Researcher: The target is a Maf-like protein from seed plants: MDRVTVNVYKLSYGSCLMLNLLDLEVVVYEGVIREKPSSKEEARQFIKGYSGGRAATVGSVLVTNLTTGTRRGEWDRVEIYFREIPDEVIEKLVDEGVVLYVAGGLIIEHPLILPFIEKVEGTTDSVMGLPKALTEKLIHEVL

The starting minibinder is: YNTTWIFNVILRPGDKIYSAHVVLDPKGDVTTEFENEEIKSLDDAVAYRKLRYTIADWTDVLKRLQ

Where do they meet?

Modeller: A binder strand pairs with the target's backbone from Arg3 to Leu11, while a binder helix lies against target Tyr101 and the surface from Leu130 to His140. These structures and all outcomes are computed predictions, not laboratory measurements. Each binder mutant is compared with the baseline, the best design so far.

Researcher: Take arginine in place of Pro13, which grazes target Met1, Asp2 and Lys36: gain, loss, or wash?

Modeller: A large predicted gain, making this the baseline. Arg13 forms a salt bridge with target Asp2 and a hydrogen bond to the target's Tyr101 backbone, apparently outweighing repulsion from Lys36.

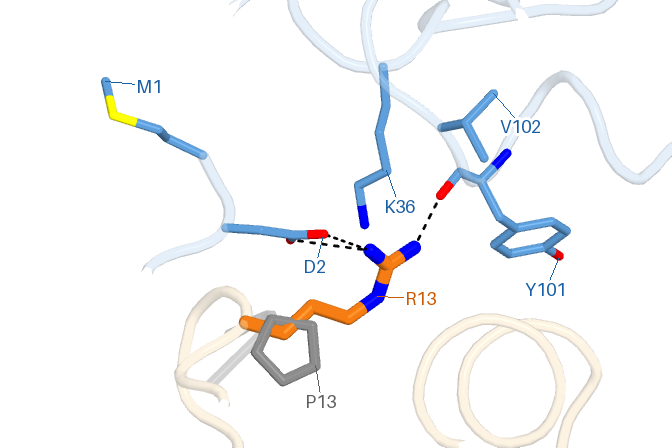
Arginine (orange) in place of Pro13 (gray), with target Asp2, Lys36 and Tyr101 in blue. In every panel, a dashed line is a polar contact in that particular model; the text goes by what most predictions agree on, which may be fewer bonds.

Researcher: Thr4 pairs with target Leu11, and Val61 touches target Lys132 and Glu136. Are isoleucine in place of Thr4 and phenylalanine in place of Val61 likely to strengthen binding?

Modeller: No, they are predicted to weaken it greatly. Backbone pairing survives and Phe61 reaches target Leu130, Glu136 and Ile139, but binder Ile6, Arg64 and Leu65 lose some packing. The ring may be too bulky, though its effect isn't isolated.

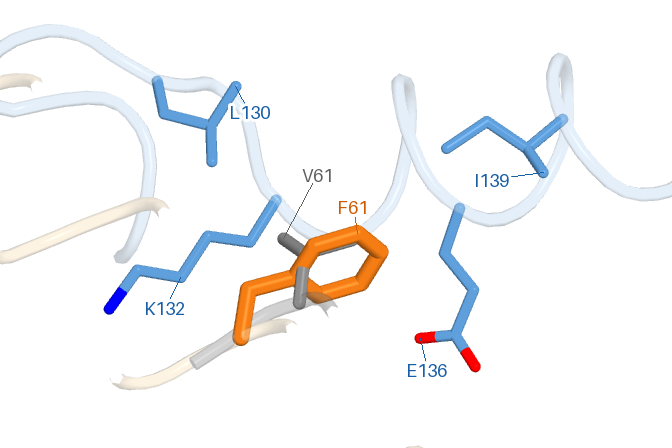
Phenylalanine in place of Val61, with target Leu130, Glu136 and Ile139.

Researcher: Consider glutamine in place of Asn2, tyrosine in place of Trp5 and glutamate in place of Arg13. The originals respectively skim target Leu11 to Tyr13, cover Val8 and Lys10, and bridge to Asp2. Is affinity lost?

Modeller: Yes, predicted affinity falls sharply. Gln2 stays peripheral and Tyr5 keeps the packing. Glu13 pairs with target Lys36 but faces negative Asp2 and loses the Tyr101 hydrogen bond, making it the likeliest cause.

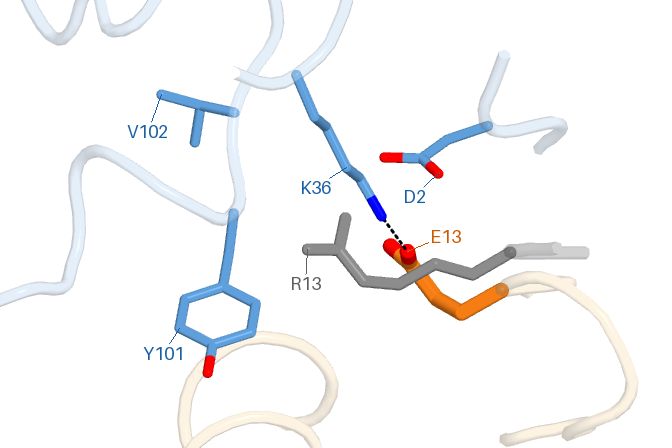
Glutamate in place of Arg13, with target Asp2, Lys36 and Tyr101.

Researcher: Now valine in place of peripheral Asn2, and leucine in place of Trp58, which contacts target Val6, Val8, Leu21, Leu130, Thr135 and Ile139. Which binds more tightly, mutant or baseline?

Modeller: The mutant, by a wide predicted margin, so it becomes the baseline. Val2 stays peripheral, Leu58 touches just target Val6 and Leu130, and binder Lys50 switches from target Asp2 to Glu25. A smaller residue at 58 may seat the helix better, but neither substitution appears alone.

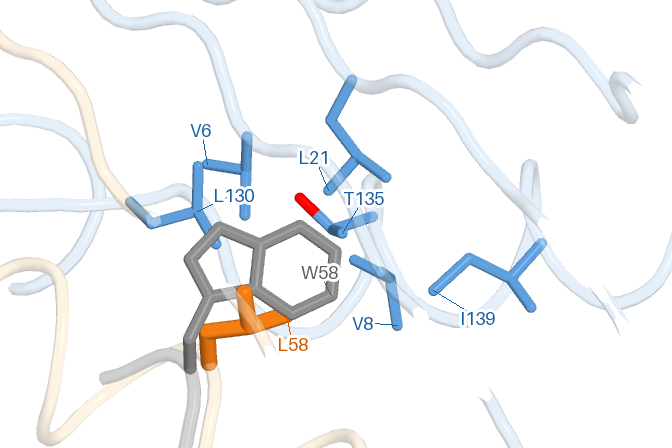
Leucine in place of Trp58, with target Val6, Leu21 and Leu130.

Researcher: Next come tyrosine in place of Phe7, threonine in place of Arg12 and histidine in place of Tyr53. Their target partners are Val6 and Val8, Arg3, and Met128, respectively. Gain, loss, or wash?

Modeller: A predicted wash, so the baseline stays. Tyr7 keeps only target Val8, His53 keeps Met128, and Thr12 still pairs with Arg3, presumably because that bond uses the backbone.

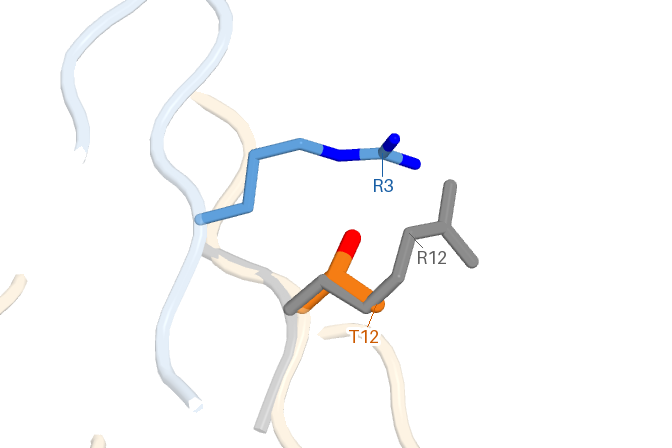
Threonine in place of Arg12, with target Arg3.

Researcher: Trp5 rests on target Val8 and Lys10, and binder Leu11 on target Asp2. Should phenylalanine in place of Trp5 and methionine in place of Leu11 strengthen binding?

Modeller: No, the prediction is neutral, and neither is kept. Both preserve their contacts, with Met11 adding target Val4, so similar side chains seem sufficient.

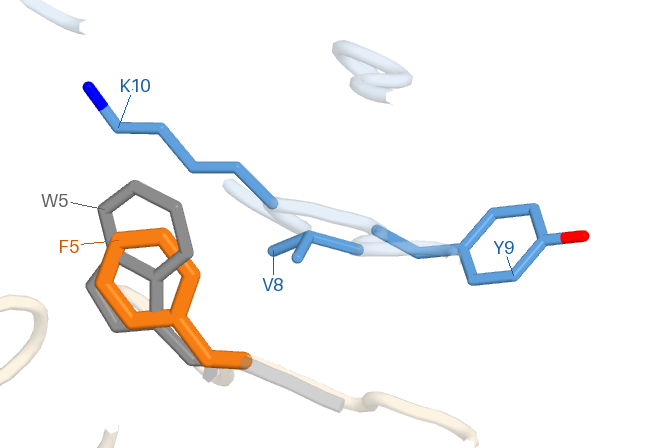
Phenylalanine in place of Trp5, with target Val8 and Lys10.

Researcher: Take threonine in place of Asp43, methionine in place of Lys50 and asparagine in place of Asp60. The originals bridge to target Lys36, Glu25 and Lys132, respectively. Does affinity drop?

Modeller: Yes, modelled affinity drops. Those salt bridges vanish, and binder Arg13 and Val46 lose contact with target Tyr101. Binder Asp57 gains a bridge to Lys132, apparently not enough to offset the combined losses.

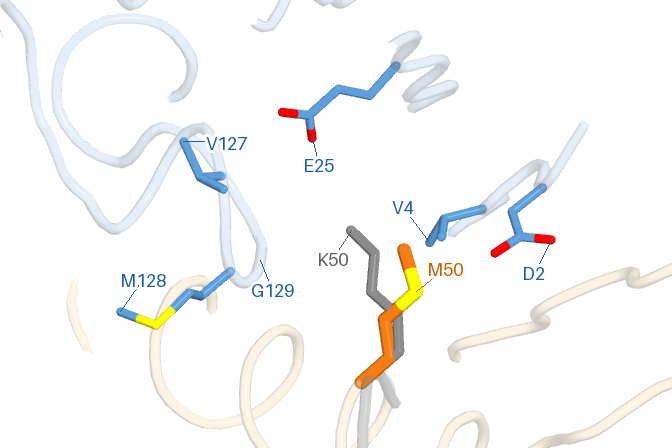
Methionine in place of Lys50, with target Asp2, Val4 and Glu25.

Researcher: Compare the baseline with alanine in place of Leu11 and glutamate in place of Arg12, which touch target Asp2 and Arg3. Which binds more tightly?

Modeller: The baseline is predicted to. Glu12 keeps the backbone pairing, while Ala11 only brushes target Arg3 and Val4. Lost bulk at 11 may matter, though the charge reversal could too.

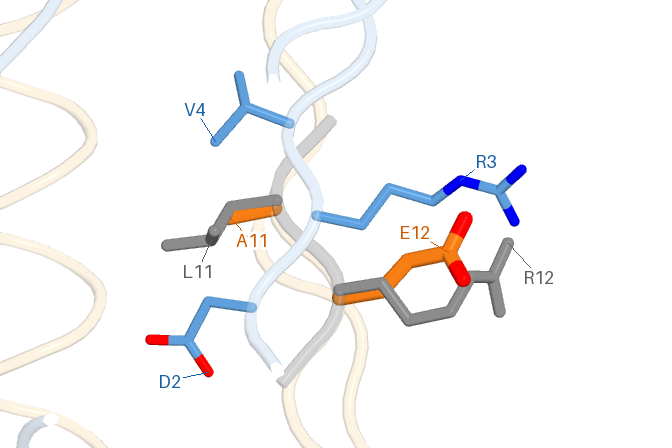
Alanine in place of Leu11 and glutamate in place of Arg12, with target Asp2, Arg3 and Val4.

Researcher: Leu42 touches target Val98 and Tyr101, Tyr53 target Met128, and Asp60 target Lys132. Quick check on lysine in place of Leu42, arginine in place of Tyr53 and glutamate in place of Asp60?

Modeller: A predicted wash, not carried forward. Lys42 bonds to the target's Glu96 backbone, and Arg53 bridges to target Asp125 but approaches positive Lys132. Glu60 cedes its bridge to binder Asp57. Gains and losses may cancel.

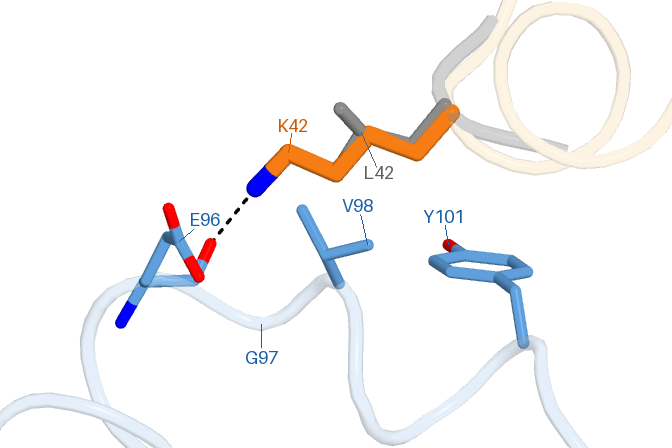
Lysine in place of Leu42, with target Glu96, Val98 and Tyr101.

Researcher: Tyr1 has no stable partner, Leu58 touches target Val6 and Leu130, and Asp60 bridges to target Lys132. Should aspartate in place of Tyr1, methionine in place of Leu58 and tryptophan in place of Asp60 strengthen binding?

Modeller: Yes, that is the prediction, and this becomes the baseline. Asp1 remains free, Met58 keeps leucine's contacts, and Trp60 lies against target Lys132, which now bridges to binder Asp57. Covering that lysine while pairing its charge may help, but the substitutions' effects aren't separable.

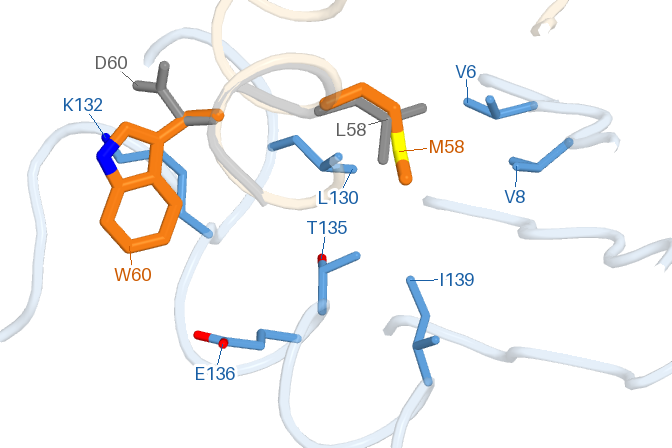
Methionine in place of Leu58 and tryptophan in place of Asp60, with target Val6, Leu130 and Lys132.

Researcher: Val61 now touches target Lys132, Thr135 and Glu136. Does asparagine in its place cost affinity?

Modeller: No, predicted affinity is preserved, and valine stays. A hydrogen bond to the target's Lys132 backbone may compensate for reduced packing.

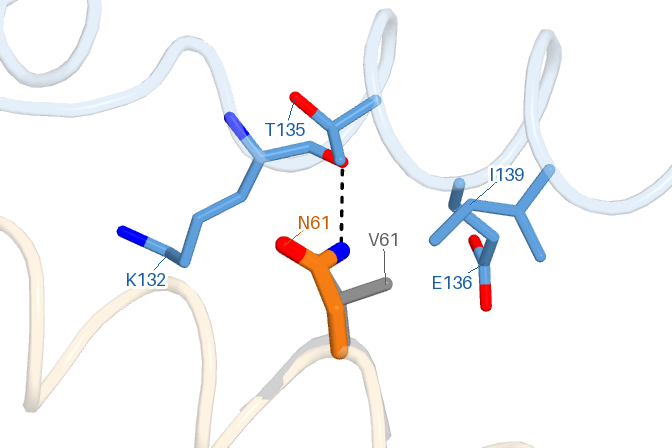
Asparagine in place of Val61, with target Lys132, Thr135 and Glu136.

Researcher: Arg64 bridges to target Glu136, and Leu65 meets target Ile139 and His140. With glutamine in place of Arg64 and phenylalanine in place of Leu65, which design binds more tightly?

Modeller: Neither, as modelled, so the baseline stands. Gln64 loses the bridge, while Phe65 adds target Glu136 and Leu143, possibly an even trade.

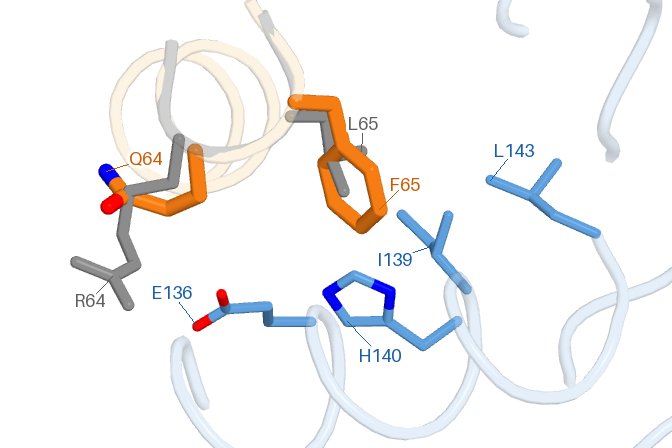
Glutamine in place of Arg64 and phenylalanine in place of Leu65, with target Glu136, His140 and Leu143.

Researcher: What about lysine in place of Leu42 and phenylalanine in place of Tyr53, which touch target Tyr101 and Met128: gain, loss, or wash?

Modeller: A computed wash, and neither is kept. Both contacts persist, so tyrosine's hydroxyl seems dispensable. Lys42 again bonds to the target's Glu96 backbone without evident benefit.

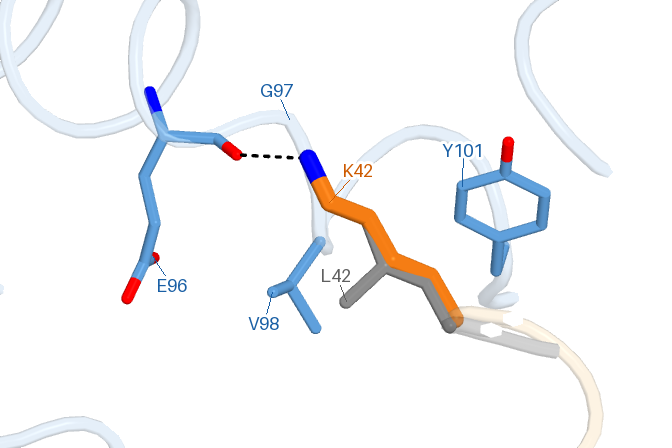
Lysine in place of Leu42, with target Glu96 and Tyr101.

Researcher: Arg49 bridges to target Glu109. Is glutamate in its place likely to strengthen binding?

Modeller: No, it is predicted to be neutral, and arginine stays. Glu49 has no lasting partner, and binder Val46 loses target Val102. The contacts don't explain this tolerance.

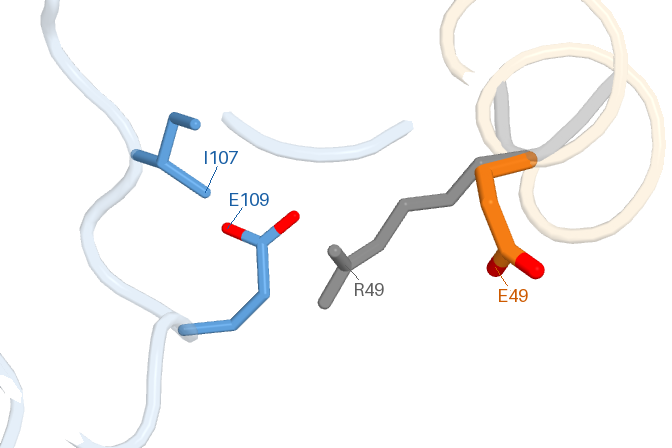
Glutamate in place of Arg49, with target Ile107 and Glu109.

Researcher: Val61 and Arg64 both contact target Glu136. Do isoleucine in place of Val61 and lysine in place of Arg64 cost affinity?

Modeller: No, expected affinity holds, and the baseline is unchanged. Packing and salt bridge both survive, probably because the chemistry is so similar.

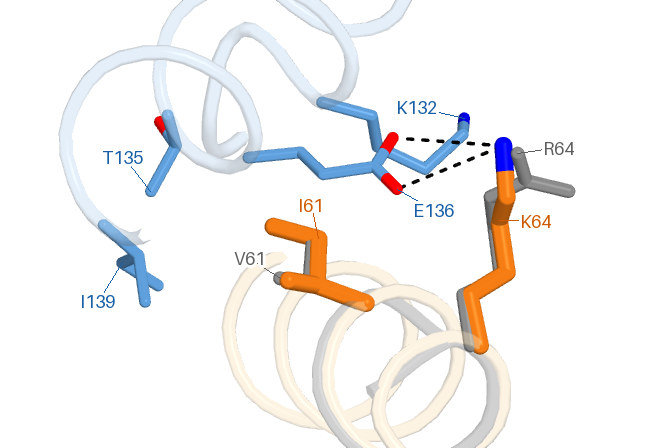
Isoleucine in place of Val61 and lysine in place of Arg64, with target Lys132, Thr135 and Glu136.

Researcher: Take serine in place of Phe7, serine in place of Lys50 and asparagine in place of Val61. Their target partners include Val6 and Val8, Glu25, and Thr135, respectively. Which binds more tightly, mutant or baseline?

Modeller: The predictions favor the baseline. The serines scarcely reach the target, giving up packing and a salt bridge. Asn61, again bonded to target Lys132, is neutral alone, which points to one or both serines.

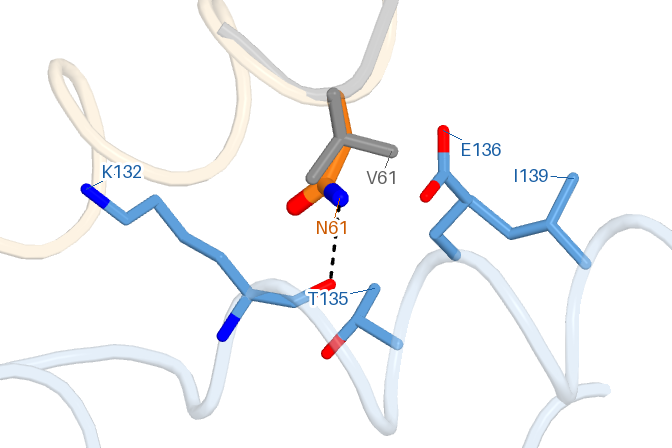
Asparagine in place of Val61, with target Lys132 and Thr135.

Researcher: Which design is best overall?

Modeller: The one carrying Asp1, Val2, Arg13, Met58 and Trp60, predicted to bind far better than the start: DVTTWIFNVILRRGDKIYSAHVVLDPKGDVTTEFENEEIKSLDDAVAYRKLRYTIADMTWVLKRLQ

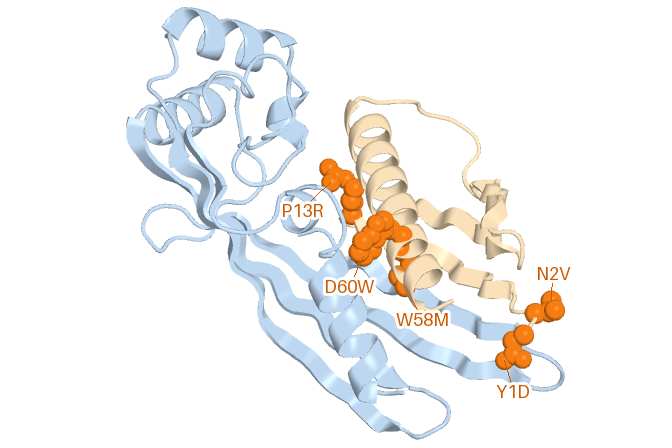
The final complex, target pale blue and binder pale orange, with side chains that differ from the start as orange spheres.

Researcher: What does this target want from a binder?

Modeller: The predictions favor a strand paired with target Arg3 to Leu11, carrying aromatics at binder positions 5 and 7, a sizeable nonpolar residue at 11 and, most clearly, arginine at 13. Backbone pairing looks tolerant: the neutral Gln64 and Phe65 mutant also has leucine in place of Ile10, and keeps that position's bond to target Thr5.

On the helix, they favor leucine or methionine at 58 against target Val6 and Leu130, a modest side chain at 61, and Asp43, Lys50 and Asp57 opposite complementary charges, perhaps with tryptophan at 60. Positions 42, 49, 53 and 64 look flexible. They disfavor glutamate at 13, large rings at 58 or 61, and very small residues at 7, 11 or 50, although these warnings all come from combined substitutions.